# Recognition of a phenylalanine and its neighbours on a YgiT-type zinc finger protein

A loop phenylalanine, flanked by other hydrophobic side chains and several glutamates, marked the binding site on the target, a YgiT-type zinc finger domain protein from Cyanophyceae.

Target sequence: MFKCHVCGATESHIEYVNEVFEISNKFYLVENIPAIVCSRCGEEIFSSETSEAIRVMLHGHSKPIKSVVLDVFSYQQQVKAS

Starting minibinder, 66 residues: GPPRYIPITYRSAEEIVLKYFAESDTPLARRSREAVARGDRRAAVRLGLQYFVIEAPRNPEIFAAQ

That phenylalanine, target F46, lay against V45, R46 and L49 of the binder's third helix. Arginines on this helix paired with target E19, E43 and E44, while binder F52 and V53 rested on a target helix. All structures and binding effects here were computed, and experiments might show something different.

## 1. V45A

The predicted effect of V45A on target engagement was a large improvement over the starting design. In the third helix, valine had pressed against target E44 and F46, which alanine only grazed. The binder shifted, its I8 formed a backbone-to-backbone hydrogen bond with target F46, and its Y5 gained a backbone hydrogen bond to target S48 and contact with E52. The smaller side chain may have let the binder's N-terminal loop settle onto the target. This variant became the running best.

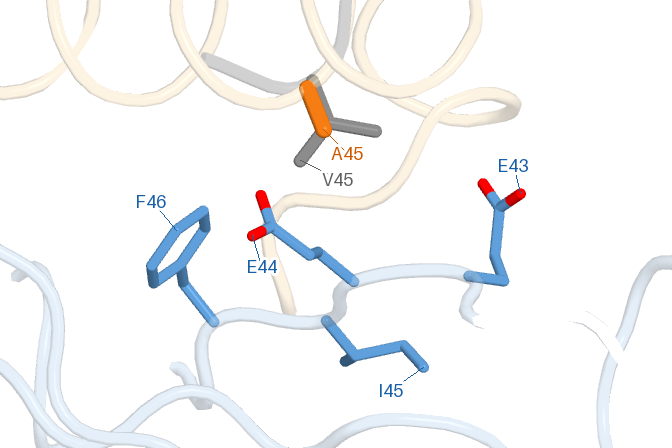
V45A, with the old side chain in gray, the new one in orange and target E43, E44, I45 and F46 in blue. Only one of the repeated predictions is pictured each time, with dashes for its possible hydrogen bonds; the text counts only contacts that most of the models share.

## 2. S12T

The binder with S12T matched the running best in predicted binding. Neither serine nor threonine at this first-helix position kept steady contact with the target, so the added methyl group apparently had little to act on. The replacement was not kept.

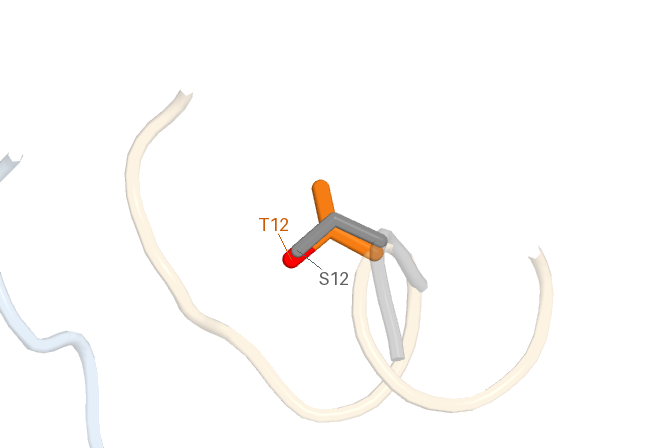
S12T, with no target residue near enough to be drawn.

## 3. A45V+I54R

The binder bearing A45V+I54R was predicted to engage the target about as tightly as the running best. The restored valine met target F46, and arginine at binder position 54, further along the third helix, only brushed target E22. Binder P7 gained contact with target S47, while R41 and R42 lost packing against target V6 and E44, respectively.

Valine was thus tolerated in this pairing, which cautioned against explaining the earlier gain by size alone. Neither replacement was retained.

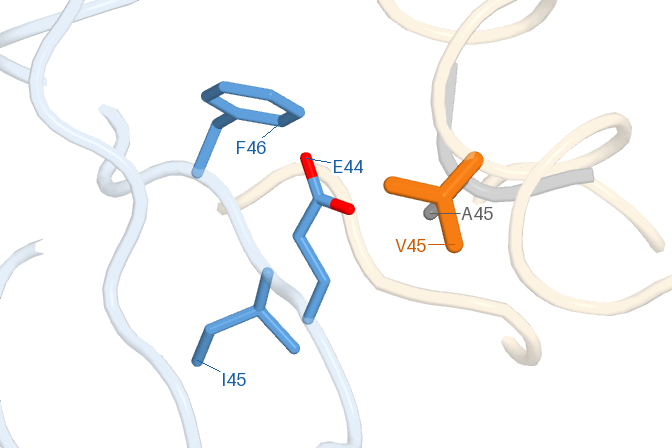
A45V beside target E44, I45 and F46.

## 4. Q50I+F52H

Relative to the running best, Q50I+F52H was predicted to be roughly neutral for binding. In the third helix, Q50 had hydrogen-bonded to target E19 and the backbone of V20. Isoleucine gave up those bonds but lay against target E19 and F21. Histidine kept the phenylalanine's contact with target S51, lost R55 and formed a hydrogen bond to E52. Gains and losses may have cancelled, and the running best stood.

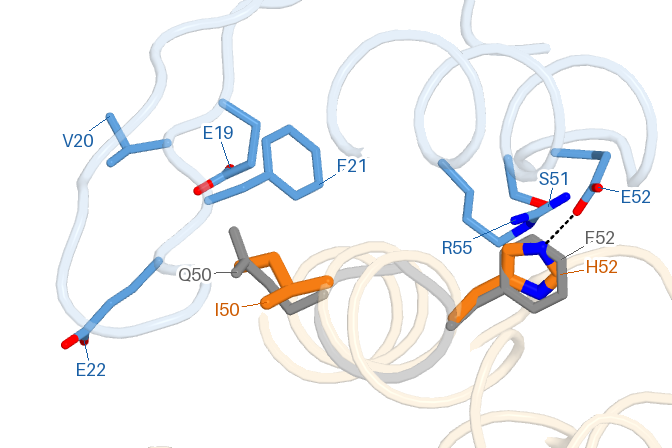
Q50I+F52H among target E19, V20, F21, S51, E52 and R55.

## 5. R11Q

What R11Q did to modelled binding was weaken it. The first-helix arginine had rested against target H5, whereas glutamine found no lasting partner. The pose shifted, and binder Y5 and I8 lost their backbone hydrogen bonds to target S48 and F46. The long arginine probably helped hold the preceding loop in place, and it was kept.

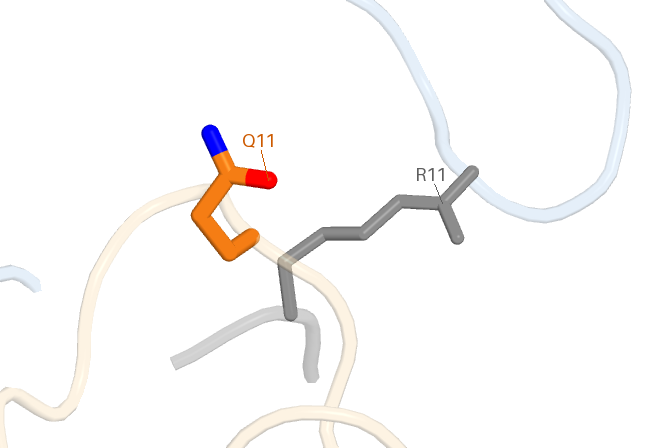
R11Q, with the old binder superimposed on the new pose and no target residue close enough to draw.

## 6. Y5R+L49P

The computed effect of Y5R+L49P was a large drop in engagement relative to the running best. Binder Y5, in the N-terminal loop, had touched target S48 and E52, and L49 had sat among target F21, F46 and S51. The variant could not be placed reliably on the target. Proline may have both distorted the third helix and removed a central hydrophobic contact, although its effect was not separated from that of Y5R. Both were discarded.

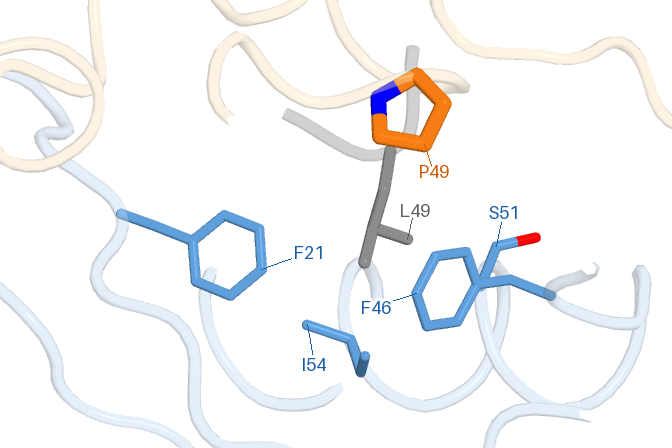
L49P, with the variant superimposed on the earlier pose beside target F21, F46, S51 and I54.

## 7. F52N

The binder with F52N underperformed the running best in the predictions. Its third-helix phenylalanine had spanned target S51, E52 and R55, but asparagine reached only S51. The binder shifted, losing the backbone hydrogen bonds of Y5 and I8 and bringing its R58 near the like charge of target R55. Since histidine had been tolerated alongside Q50I, a ring's broad face may have been what this site favored. Phenylalanine stayed.

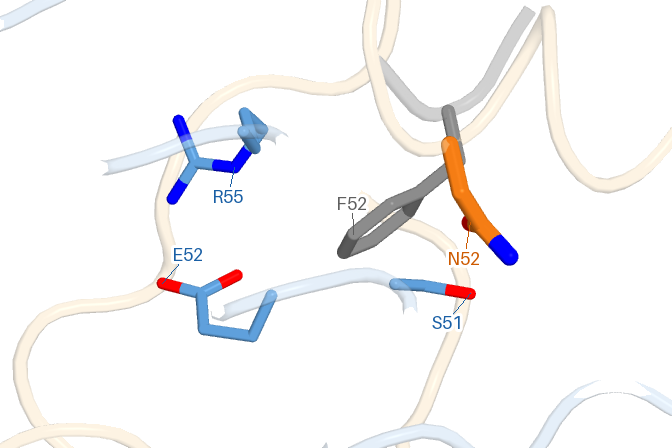
F52N facing target S51, E52 and R55.

## 8. I6A+N59H

The binder bearing I6A+N59H was predicted to engage the target more tightly than the running best. Both positions lay in binder loops: residue 6 only skimmed target S48 before and after, and residue 59 made no steady contact in either form. Elsewhere, binder Y10 gained contact with target H5, and binder P57 lost contact with target R55. These changes did not clearly explain the gain. The pair was carried forward.

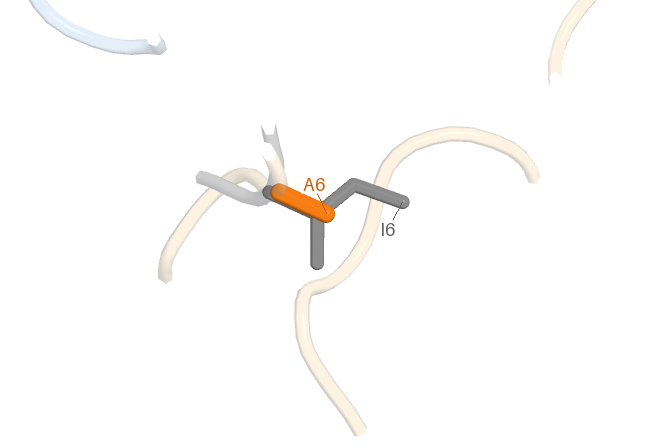
I6A, with no target residue within drawing distance.

## 9. S12T+A44V

S12T+A44V was, by prediction, beneficial for binding relative to the running best. Neither position, in the first and third helices respectively, had a steady target partner before or after, although binder P57 regained target R55. S12T alone had been neutral in an earlier design, hinting that the valine or the combination mattered, perhaps through packing within the binder. Both joined the running best.

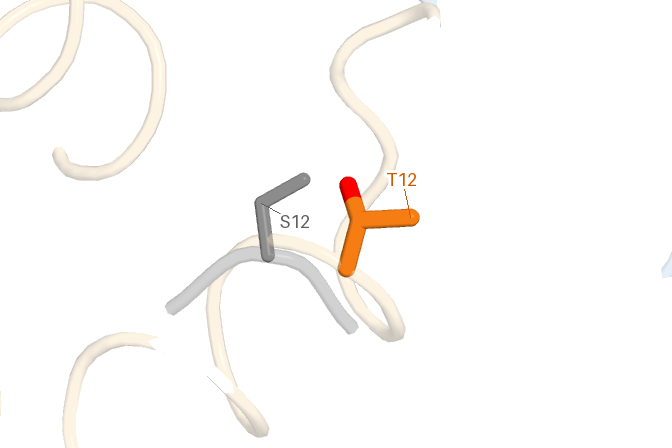
S12T, with no target residue close enough to appear.

## 10. Y51L+A64L

What Y51L+A64L did to predicted binding was strengthen it. Binder position 51 lay in the third helix and position 64 in the C-terminal loop, and neither held a target contact with its old or new side chain. The contacts therefore offered no explanation, though the leucines might have steadied the binder's fold. Both were kept.

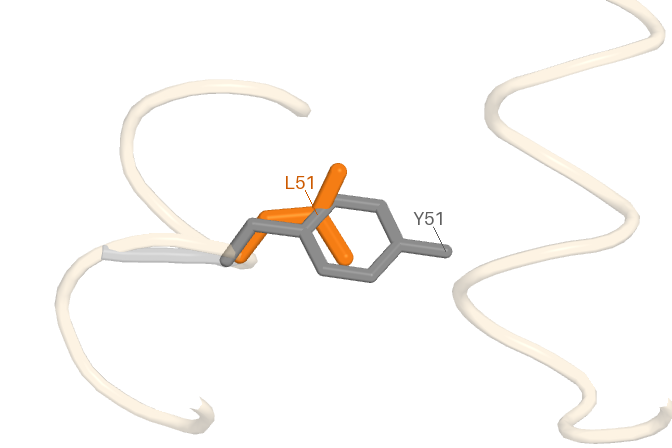
Y51L, with no target residue near enough to be shown.

## 11. I8L+I54V

With I8L+I54V, modelled engagement was comparable to that of the running best. Leucine in the binder's loop kept the backbone hydrogen bond to target F46 but lost isoleucine's packing against it. Valine at binder position 54 remained at the margin, near target E22 and I23, and binder L49 gained contact with target I33. These conservative replacements seemed to preserve what mattered, but were not adopted.

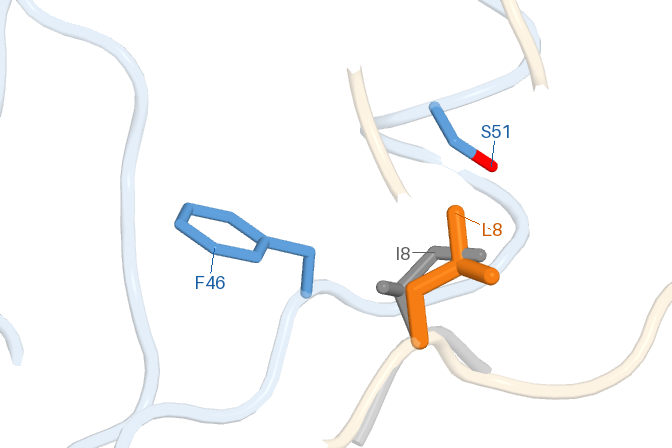
I8L near target F46 and S51.

## 12. Y5K+R46W

The binder with Y5K+R46W fell far short of the running best in predicted binding. Lysine in the loop traded tyrosine's packing against target E52 for a salt bridge. In the third helix, R46 had formed salt bridges with both target E19 and E44. Tryptophan covered much the same surface and hydrogen-bonded to E44, but carried no charge. Removing the shared counterion of those carboxylates was a plausible cause, though neither replacement was tested alone. Both were dropped.

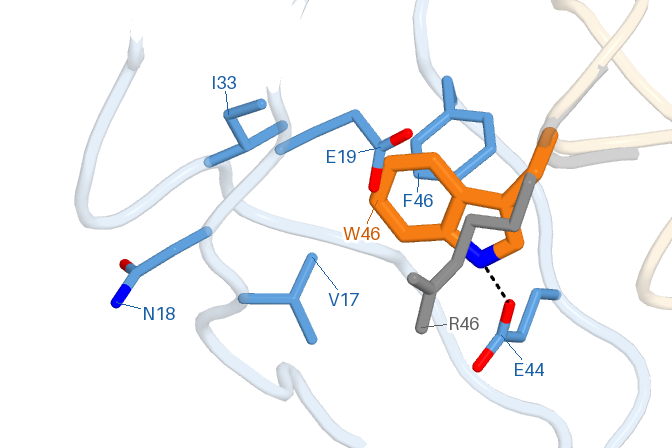
R46W among target V17, E19, E44 and F46.

## 13. T9L+A45M

The binder bearing T9L+A45M was predicted to engage the target far less tightly than the running best. Loop residue T9 had touched target H5 and I45, and leucine kept only H5. Methionine extended from the third helix onto target E44, I45 and F46, while binder R11 lost its packing and hydrogen bond with target H5. The two larger side chains may have crowded the region around target I45. Neither was kept.

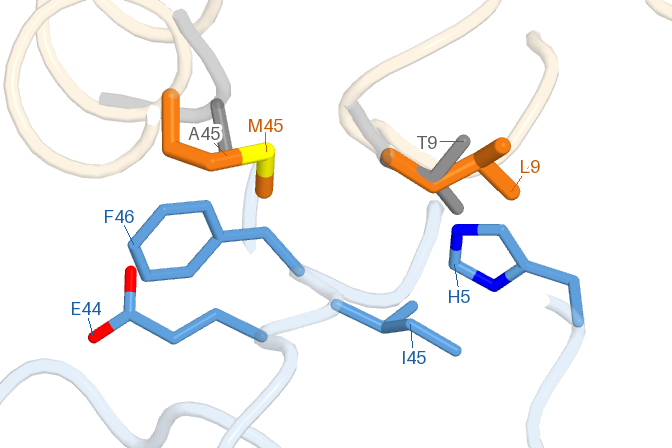
T9L+A45M beside target H5, E44, I45 and F46.

## 14. R41W+A45G

Relative to the running best, R41W+A45G was computed to be detrimental to binding. In the third helix, tryptophan spread over target V6, C41, G42 and E43 but gave up arginine's salt bridge to E43, and glycine scarcely reached target F46. Binder R42 also lost its salt bridge to target E44. Broader packing apparently did not repay the lost charge pairs, although glycine could also have loosened the helix. The running best was unchanged.

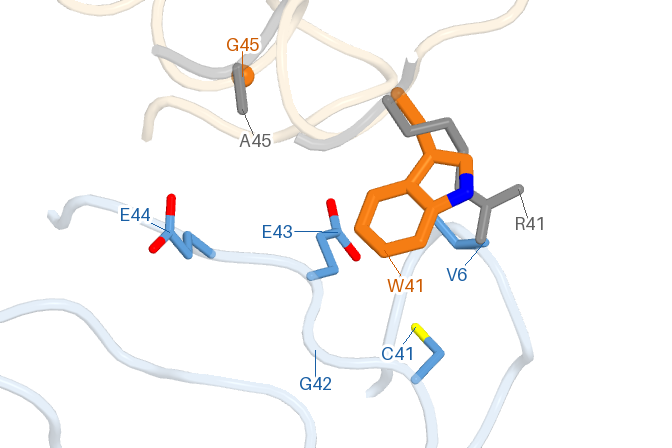
R41W+A45G near target V6, C41, G42, E43 and E44.

## 15. F52Y+V53G

F52Y+V53G greatly weakened predicted binding. In the third helix, F52 had lain across target S51, E52 and R55, while V53 had nestled against target F21, I54 and R55. No dependable pose emerged for the variant. Glycine would remove that hydrophobic contact and favors helices poorly, but a cost from tyrosine's hydroxyl could not be excluded. The pair was rejected.

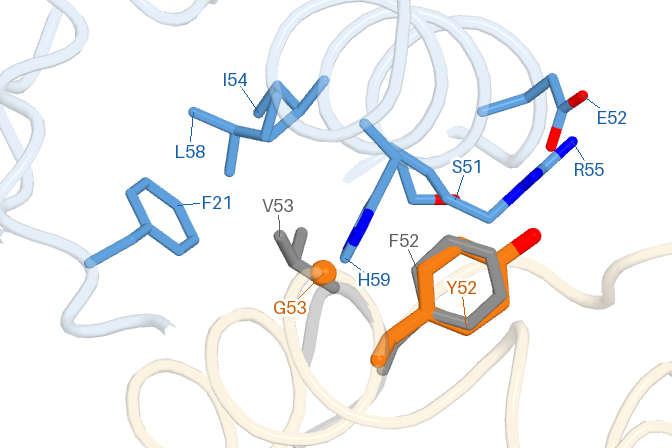
F52Y+V53G with target F21, S51, E52, I54, R55, L58 and H59.

## 16. T9W

The predicted effect of T9W was a large reduction in engagement relative to the running best. Threonine had fitted against target H5 and I45, whereas tryptophan made no steady contact. Binder I8 lost its packing and backbone hydrogen bond with target F46, and binder R11 lost its bond to the backbone of target H5. The bulky ring probably displaced the loop, consistent with the result for the variant containing T9L. Threonine was retained.

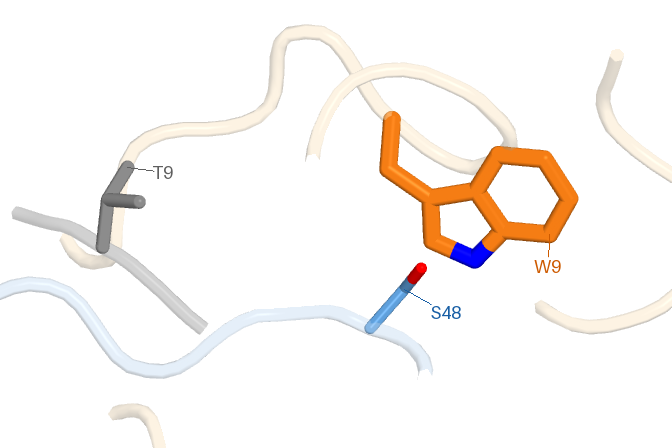
T9W near target S48, with the old binder superimposed on the new pose.

## The final design and the target's preferences

The overall best was variant 10, carrying I6A+S12T+A44V+V45A+Y51L+N59H+A64L, and it was predicted to bind far better than the starting design.

Final sequence: GPPRYAPITYRTAEEIVLKYFAESDTPLARRSREAVARGDRRAVARLGLQLFVIEAPRHPEIFLAQ

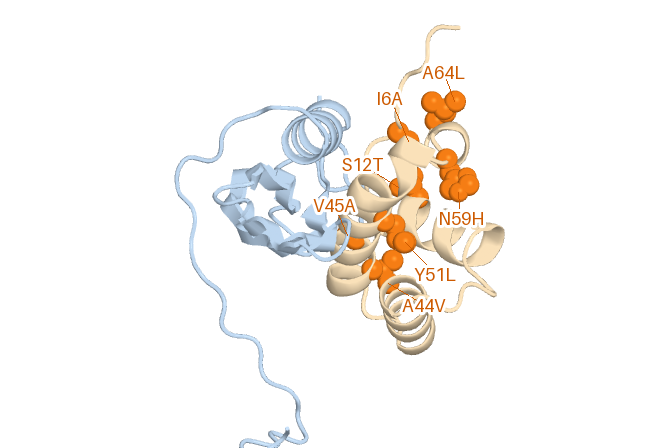
The final complex, with the target in pale blue, the binder in pale orange and side chains that differ from the start as orange spheres.

The predictions favored a binder helix that answered both charge and hydrophobic surface. Arginines at binder positions 41, 42 and 46 paired with target E43, E44 and E19. Aliphatic L49 and V53 covered the patch formed by target F21, F46 and I54, and a ring at binder position 52 lay along the target helix. Binder positions 50 and 54 appeared more permissive.

Beside this helix, the predictions favored a close-lying loop, with a backbone hydrogen bond from binder residue 8 to target F46, a compact threonine at binder position 9 and R11 reaching target H5. Alanine was the best-supported choice at binder position 45, and further gains came from paired replacements with little or no target contact.

The clearest things to avoid in the binder were great bulk at position 9, glutamine at 11 and a small polar side chain at 52. Paired replacements also argued against trading the salt-bridging arginines for tryptophan, or placing proline or glycine in the binding helix.